A minibinder against an RloB domain-containing protein

The binder covered a mostly helical surface on an RloB domain-containing protein from the Patescibacteria group, where alanines and larger hydrophobic residues lie among lysines and arginines. All structures and binding outcomes described here were computed, and none was measured.

Target sequence: MKQRSINPRIYIYCNGEIAEPTYFKEFKDHLRSRTITISYNRFKGDSPWNLIKKVVAEKNALTSRSRFVDEDGDQCWCVFDVDEYWNQNPTKLKAALKLAKDNNVYLAWSNECFELWYLLHFQNLQTEIPRNHYHTKLKTHFRHLGSKAYAKNCSVFGQILEKQPVAIKNARQIYQANKVEKNPSTTVFKLVEEINKYFG

Starting binder, 75 residues: RRVLRARATYDSARREHRFTFENDEARRFFSSNPELLAAYGSVASAASALLGADDDDSIDFEVDVDDYEEERRRR

Here is the predicted structure of the unmutated complex.
């Protein structure tokens, strides 16, 4: 059972430099959390396996410095897009997932991409769509909110926060355990649930 | 402020971690902190075992020295 009097440290590592870190930074700021850390500068553009490799090493270093303590409930998360990496080398992706699991590093992946998490705030998505359709669909939804035009670098978190429970429900409905290759699917909702559990 | 960079590579033939340092300052710092090197190095061997021994068996890392030394003063 988690300790309510001590908030865990949650380390979030992103290989994207725009949407993912901006979203989680705004989430952290909304909750006024001092124990959520988002890192992306050294990890941007990495493949999932290079990202996971680096993050496991960072976790080991944090542990050796007493800045990560498993018994305190501290958590380490990698955020990445599955993109074409499953098609390119499914064996290597599976091995990377095992490296993360063996080291208690959690994964918030999105197949095909992080914009799926945004889209699930507005609609169900049961079948695969082309990657470039995510942007088009999101522009339409944000226009209906009366917002400025959607762009990858725009501030998103606050605009869709009230729809987050719907997004979690939609993401859970399409999720299948141990199926990183499933498109569409995402585990970002699991990270969001952990953040809400301790800080919400 | 003062960030020192290095790379850990696993040499499977010798079963040893190899470290390449950005400069002499980095070499001296990490040589004086072997437990930190071990923390980064242990993952290079695990990654090599799971992902395969190739160009991907190295890990770039860095340490903010001021941050690290402040932590050690509190111990």
């Amino acid at each position: 059972m988690k300790q309510r009097s001590i908030n865990p440290r949650i380390y979030i590592y992103c290989n994207g430099e725009i949407a993912e870190p901006t979203y989680f930074k705004e989430f952290k700021d909304h909750l006024r959390s001092r124990t959520i850390t988002i890192s992306y500068n050294r990890f941007k553009g990495d493949s999932p396996w290079n990202l996971i490799k680096k993050v496991v090493a960072e976790k080991n270093a944090l542990t050796s410095r007493s800045r990560f303590v498993d018994e305190d409930g501290d958590q380490c998360w990698c955020v990445f897009d599955v993109d074409e990496y499953w098609n390119q080398n499914p064996t290597k992706l599976k091995a990377a997932l095992k490296l993360a699991k063996d080291n208690n590093v959690y994964l918030a992946w999105s197949n095909e991409c992080f914009e799926l998490w945004y889209l699930l705030h507005f609609q169900n998505l049961q079948t695969e769509i082309p990657r470039n359709h995510y942007h088009t669909k999101l522009k339409t939804h944000f226009r209906h909110l009366g917002s400025k035009a959607y762009a990858k670098n725009c501030s998103v978190f606050g605009q869709i926060l009230e729809k987050q429970p719907v997004a979690i429900k939609n993401a859970r409905q399409i999720y299948q355990a141990n199926k990183v290759e499933k498109n569409p699917s995402t585990t970002v909702f699991k990270l969001v649930e952990e953040i809400n559990k301790y800080f919400g | 402020r003062r960030v020192l960079r290095a790379r850990a590579t696993y040499d499977s033939a010798r079963r040893e971690h190899r470290f390449t340092f950005e400069n002499d300052e980095a070499r001296r710092f990490f040589s004086s902190n072997p437990e930190l090197l071990a923390a980064y190095g242990s993952v290079a061997s695990a990654a090599s075992a799971l992902l395969g021994a190739d160009d991907d068996d190295s890990i770039d890392f860095e340490v903010d020295v001021d941050d690290y030394e402040e932590e050690r003063r509190r111990r």

The binder's second helix lay across this surface, with Y40 and V43 near target A57, and L50 and L51 on a patch that includes target W49, A95 and L99. The following loop hydrogen-bonded to target K53, the third strand ran past K53 and R42, and the third helix met R65 and R67.

Trial 1 made Y40E and E71K in the starting design, and the predicted call was far worse. In the second helix, Y40 had covered target A57, E58 and A61, while E71, in the third, had formed salt bridges with target R65 and R67. The variant could not be placed reliably. Each mutation would bring like charges together, so either could have been responsible.

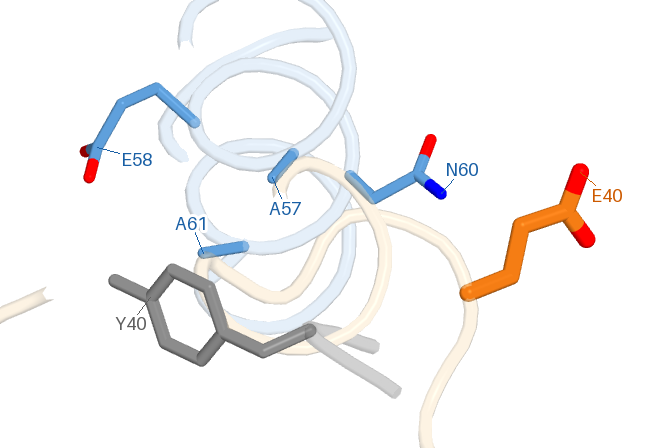
Y40E overlaid on the starting pose near target A57, E58 and A61, with the old side chain gray, the new one orange and target residues blue. Only one of the repeated predictions is pictured each time, with dashes for its possible hydrogen bonds; the text counts only contacts that most of the models share.

With A39Q and Y68W in trial 2, predicted binding went down sharply. A39, in the second helix, had sat against target N60 and A61, its backbone hydrogen-bonded to N60, and Y68, in the third, had leaned on target R65. No dependable pose emerged, but a backbone held that close probably leaves little room for glutamine. The bulkier tryptophan may also have interfered.

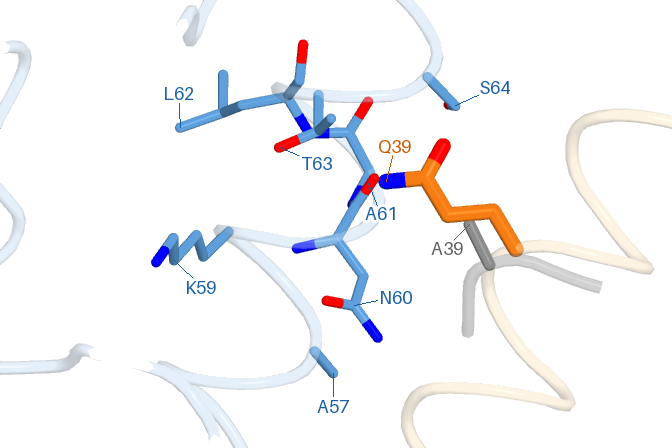
A39Q overlaid on the starting pose near target N60, A61 and S64.

Per the model, L50F, L51K and E71A in trial 3 probably lowered affinity a great deal. L50 had rested on target K98 and L99, and L51 among W49, K92, A95 and A96. The new arrangement was uncertain. Lysine at 51 would put a charge into a greasy patch bordered by lysines, although the larger ring at 50 and the missing carboxylate at 71 are suspects too.

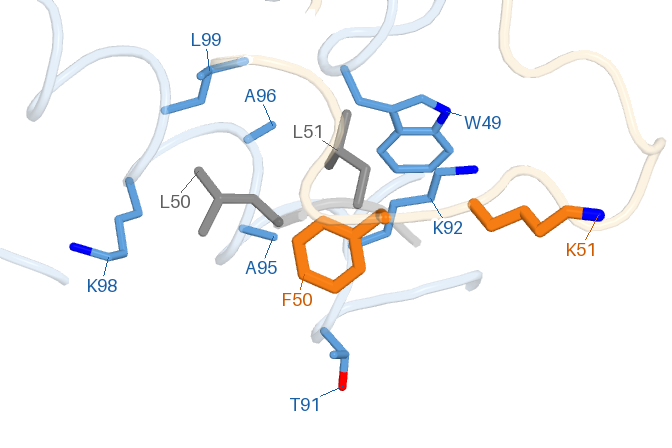
L50F and L51K overlaid on the starting pose near target W49, A95, K98 and L99.

When trial 4 made V43Q, D56E and S58Y, computed binding fell steeply, leaving no trustworthy pose. V43 had touched target V56 and A57, a nonpolar spot that should suit an amide poorly. Loop residues D56 and S58 had held target K53 through backbone hydrogen bonds, so any harm there may have come from reshaping the loop.

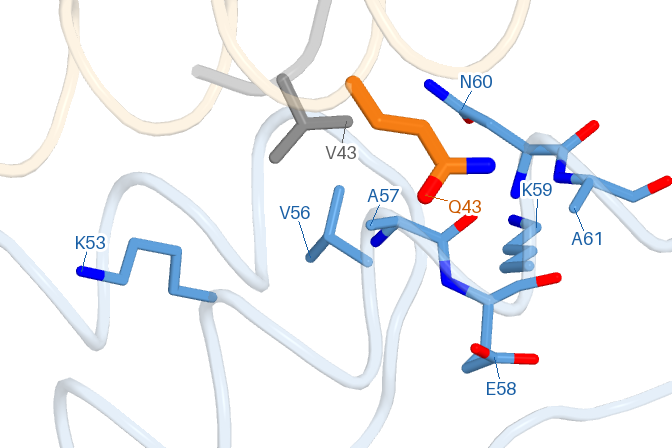
V43Q overlaid on the starting pose near target V56 and A57.

Trial 5 swapped in D67P and E71L, and the design ended up a much weaker predicted binder. Both third-helix acids had paired with target R65 and R67. The variant had no reliable placement, but neither replacement can form a salt bridge, and proline could also distort the helix.

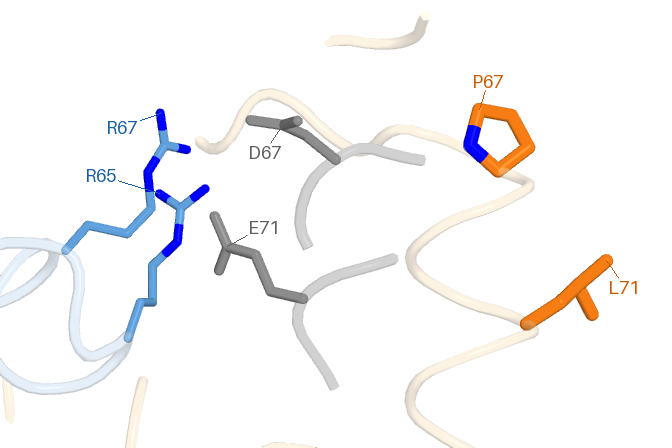
D67P and E71L overlaid on the starting pose beside target R65 and R67.

For L51F, I59V and E71D in trial 6, the computed call against the starting design was better. F51 kept all of the leucine's target neighbours and added K53. On the third strand, V59 retained target K53 but gave up K54 and A57, while D71 kept the salt bridges to both arginines without the glutamate's packing. Fuller coverage of the hydrophobic patch by the ring is an attractive explanation, though no mutation was tested alone. All three were carried forward as the running best.

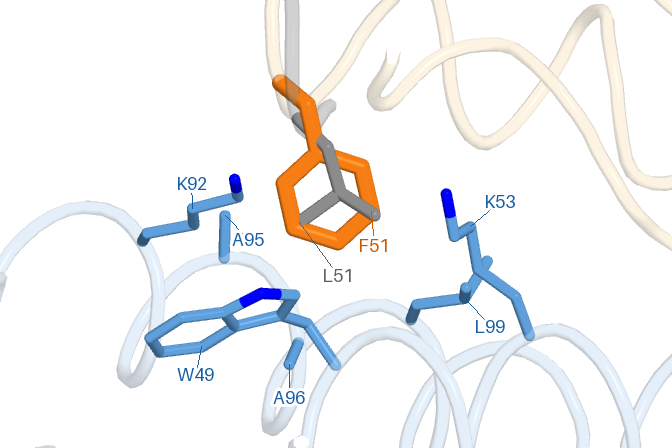
L51F among target W49, K53, K92, A95, A96 and L99.

What happened with L50F, S58N and V59I in trial 7 was that predicted binding dropped far below the running best. L50 had lain against target K98 and L99, S58 and V59 had both engaged K53, and no credible pose remained. L50F had also appeared in trial 3, which suggests that a ring fits poorly there, but it had company both times.

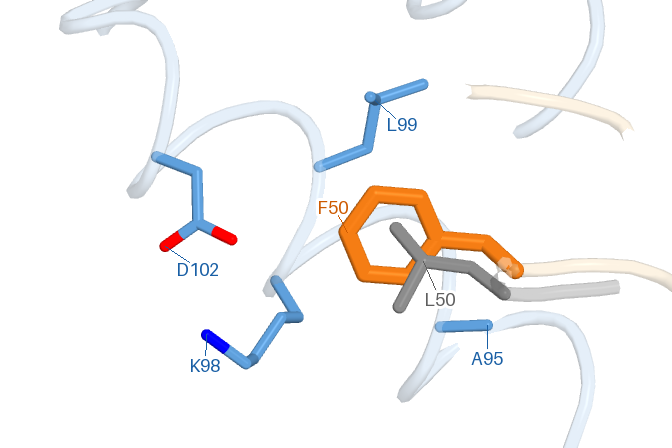
L50F near target A95, K98, L99 and D102.

According to the model, A39L, Y40F and D71E in trial 8 probably cut affinity severely. The binder adopted a different pose. Positions 39 and 40 left target N60, A57 and A61, with L39 now grazing Y150 and C154, and F40 grazing G146. E71 found no steady partner. Since glutamate had bridged the arginines in the starting design, crowding at 39 or loss of the tyrosine hydroxyl seems the likelier cause.

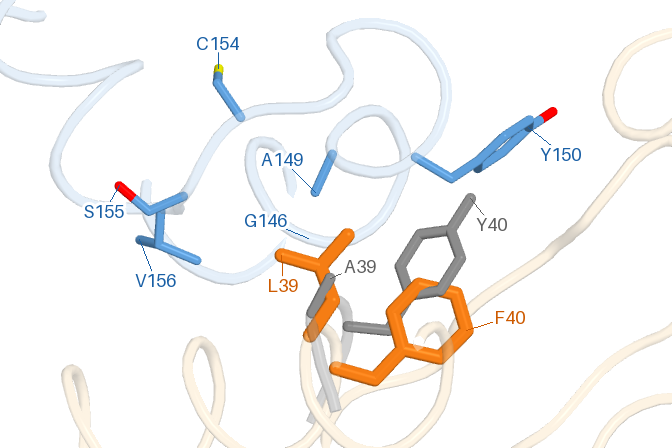
A39L and Y40F near target G146, Y150 and C154, with the old binder overlaid on the new pose.

Making T9S and V59L in trial 9 sent predicted binding down. Position 9, on the first strand, had no steady target contact before or after. L59 reached target K54 and A57 as well as K53, yet binder D67 lost its salt bridges to R65 and R67. The larger side chain may have nudged the binder and cost it contacts elsewhere, though an effect of T9S on the fold cannot be excluded.

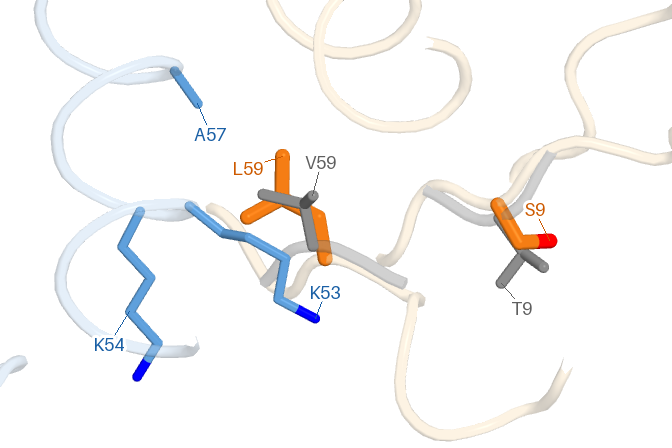
V59L and T9S, with target K53, K54 and A57.

With L50I, F51R and D55L swapped in for trial 10, the binder came out far weaker in the prediction and could not be positioned with confidence. L50 had contacted target K98 and L99, while D55, in the loop, had no steady partner. Arginine at 51 would place a positive charge where the ring had lain between target K53 and K92. That echoes L51K, although again other mutations came with it.

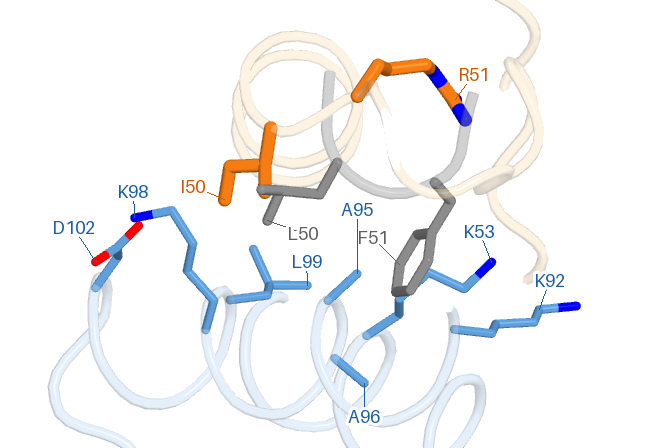
L50I and F51R near target K53, K92, K98 and L99.

Trial 11 combined L36M, L50A and D60E, and the modelled call was far worse. A50 merely brushed target A95, where leucine had packed against K98 and L99. In the same helix, M36 lost a light touch on target A61 and S64, while E60, on the third strand, remained marginal. Binder D55 gained a salt bridge to target K92, but D56 lost its own, and the links from binder S42 to N60 and D67 to R67 also went. Removing the leucine's bulk plausibly loosened the whole helix.

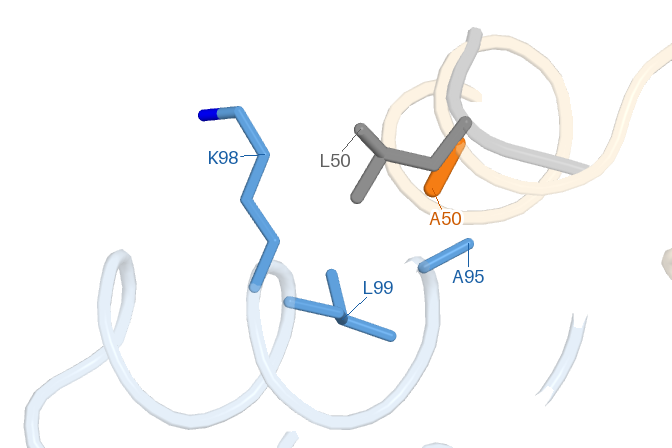
L50A beside target A95, K98 and L99.

Under V59E and D71W in trial 12, expected binding went down heavily. V59 had rested on target K53, and D71 had paired with R65 and R67. There was no convincing pose to inspect. Tryptophan cannot supply that charge pairing, and any attraction between E59 and the nearby lysines was apparently too little to compensate.

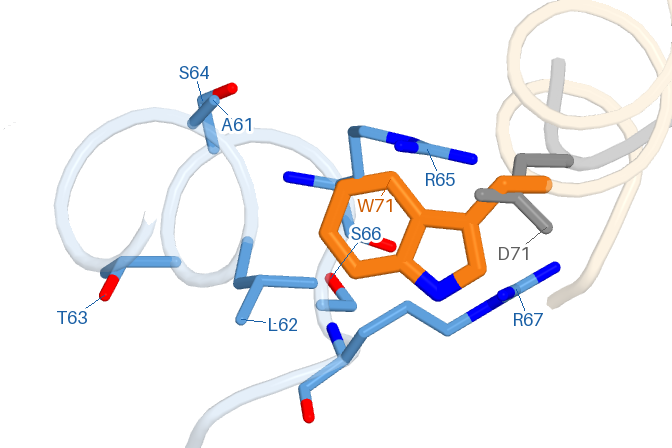
D71W overlaid on the earlier pose near target R65 and R67.

Per the model, E62D and Y68F in trial 13 probably lowered affinity. On the third strand, D62 kept the salt bridge to target R42 but lost the packing against it and sat close to target E58. Binder R1 also came near R42, while F68 still leaned on R65. The new like-charge neighbours could explain the decline, although the missing hydroxyl may have contributed.

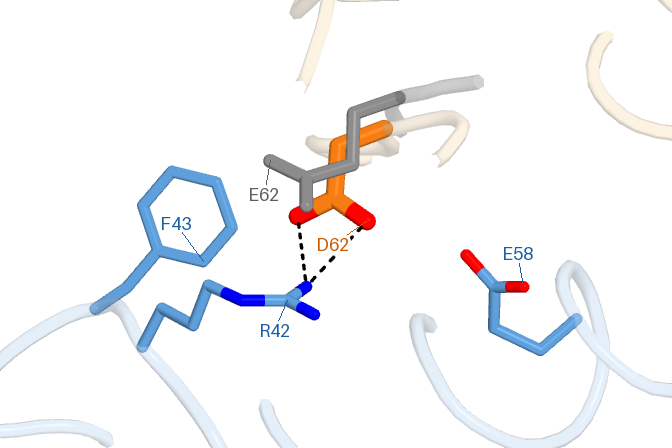
E62D near target R42, F43 and E58.

When trial 14 made V43A and D54Y, predicted binding went up. A43 still touched target V56 and A57. At the end of the second helix, D54 had made no steady contact, whereas Y54 hydrogen-bonded to target T91 and lay against T91 and K92. Binder L36 also settled onto A61, F51 reached L99, and D56 gained a salt bridge to K53. The tyrosine extended the interface and the alanine may have let the helix sit closer, but their contributions cannot be separated. Both joined the running best.

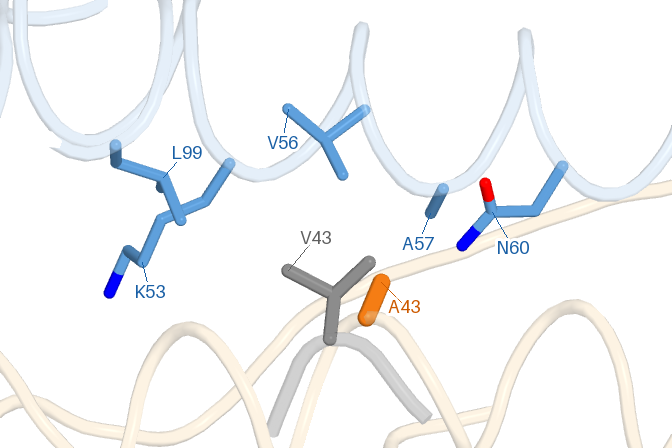
V43A near target K53, V56, A57 and N60.

Swapping in A47I, F61Y and R75M in trial 15 left a far weaker binder by prediction. In the second helix, I47 added target L99 to the alanine's contact with K53. Strand residue 61 went from skimming target R42 to resting on A57, and the terminal residue still only brushed R65. However, binder S42 lost its hydrogen bond to N60, and Y54 lost its bond to T91 and its packing on K92. Extra bulk at 47 may have propped the helix away from the target.

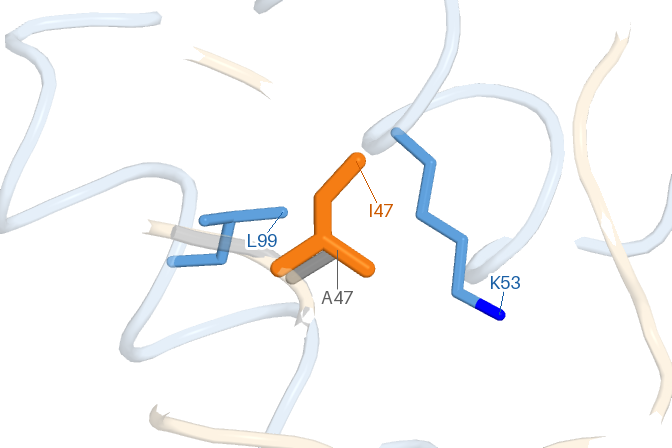
A47I beside target K53 and L99.

For A39R and E62R in trial 16, the predicted call was far worse, with no well-defined pose. A39 had been tucked against target N60, and E62 had lain on R42. Arginine would probably crowd the first site, as glutamine and leucine may have done, and face a like charge at the second.

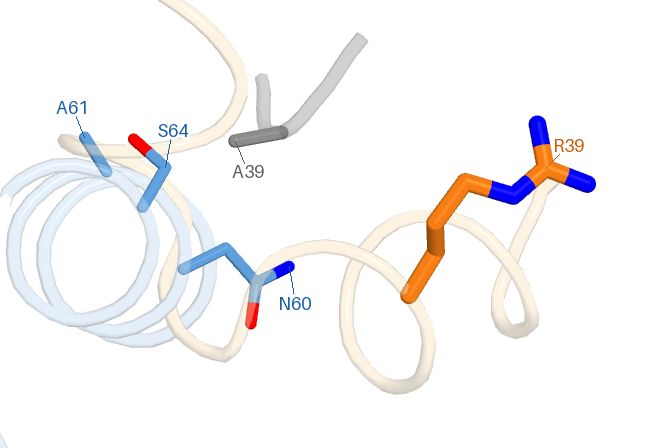
A39R overlaid on the earlier pose near target N60, A61 and S64.

The best design overall came from trial 14 and carried V43A, L51F, D54Y, I59V and E71D. It was predicted to bind far better than the start, with a confidently modelled interface.

Final sequence: RRVLRARATYDSARREHRFTFENDEARRFFSSNPELLAAYGSAASAASALFGAYDDDSVDFEVDVDDYEEDRRRR

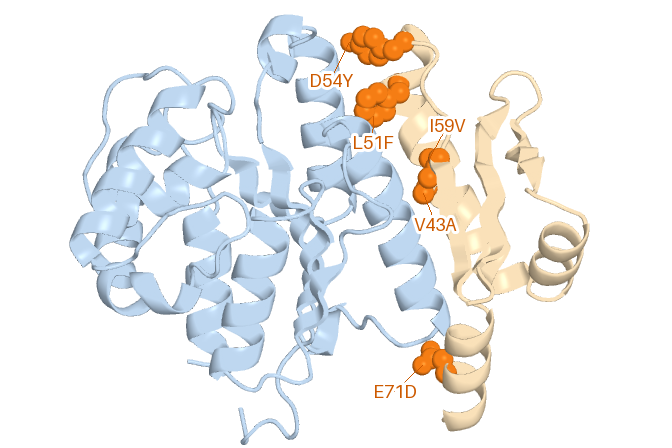
The final complex, with the target pale blue, the binder pale orange and the side chains that differ from the start as orange spheres.

Taken together, the predictions favored a close-lying second helix, with alanines at binder positions 39, 43 and 47, Y40 over target A57 and A61, and S42 bonded to target N60. Larger side chains suited its far end: leucine at 50, phenylalanine at 51 in the hydrophobic patch, and tyrosine at 54 against target T91 and K92. Beyond the helix, the favored design kept D56, S58 and a compact V59 on target K53, glutamate at 62 against R42, and aspartates at 67 and 71, alongside Y68, facing the R65 and R67 pair. Although the mutations always came in groups, the predictions argued against bulk at 39 or 47, replacing the leucine at 50, positive charge at 51 or 62, and removing the third helix's acids from the interface.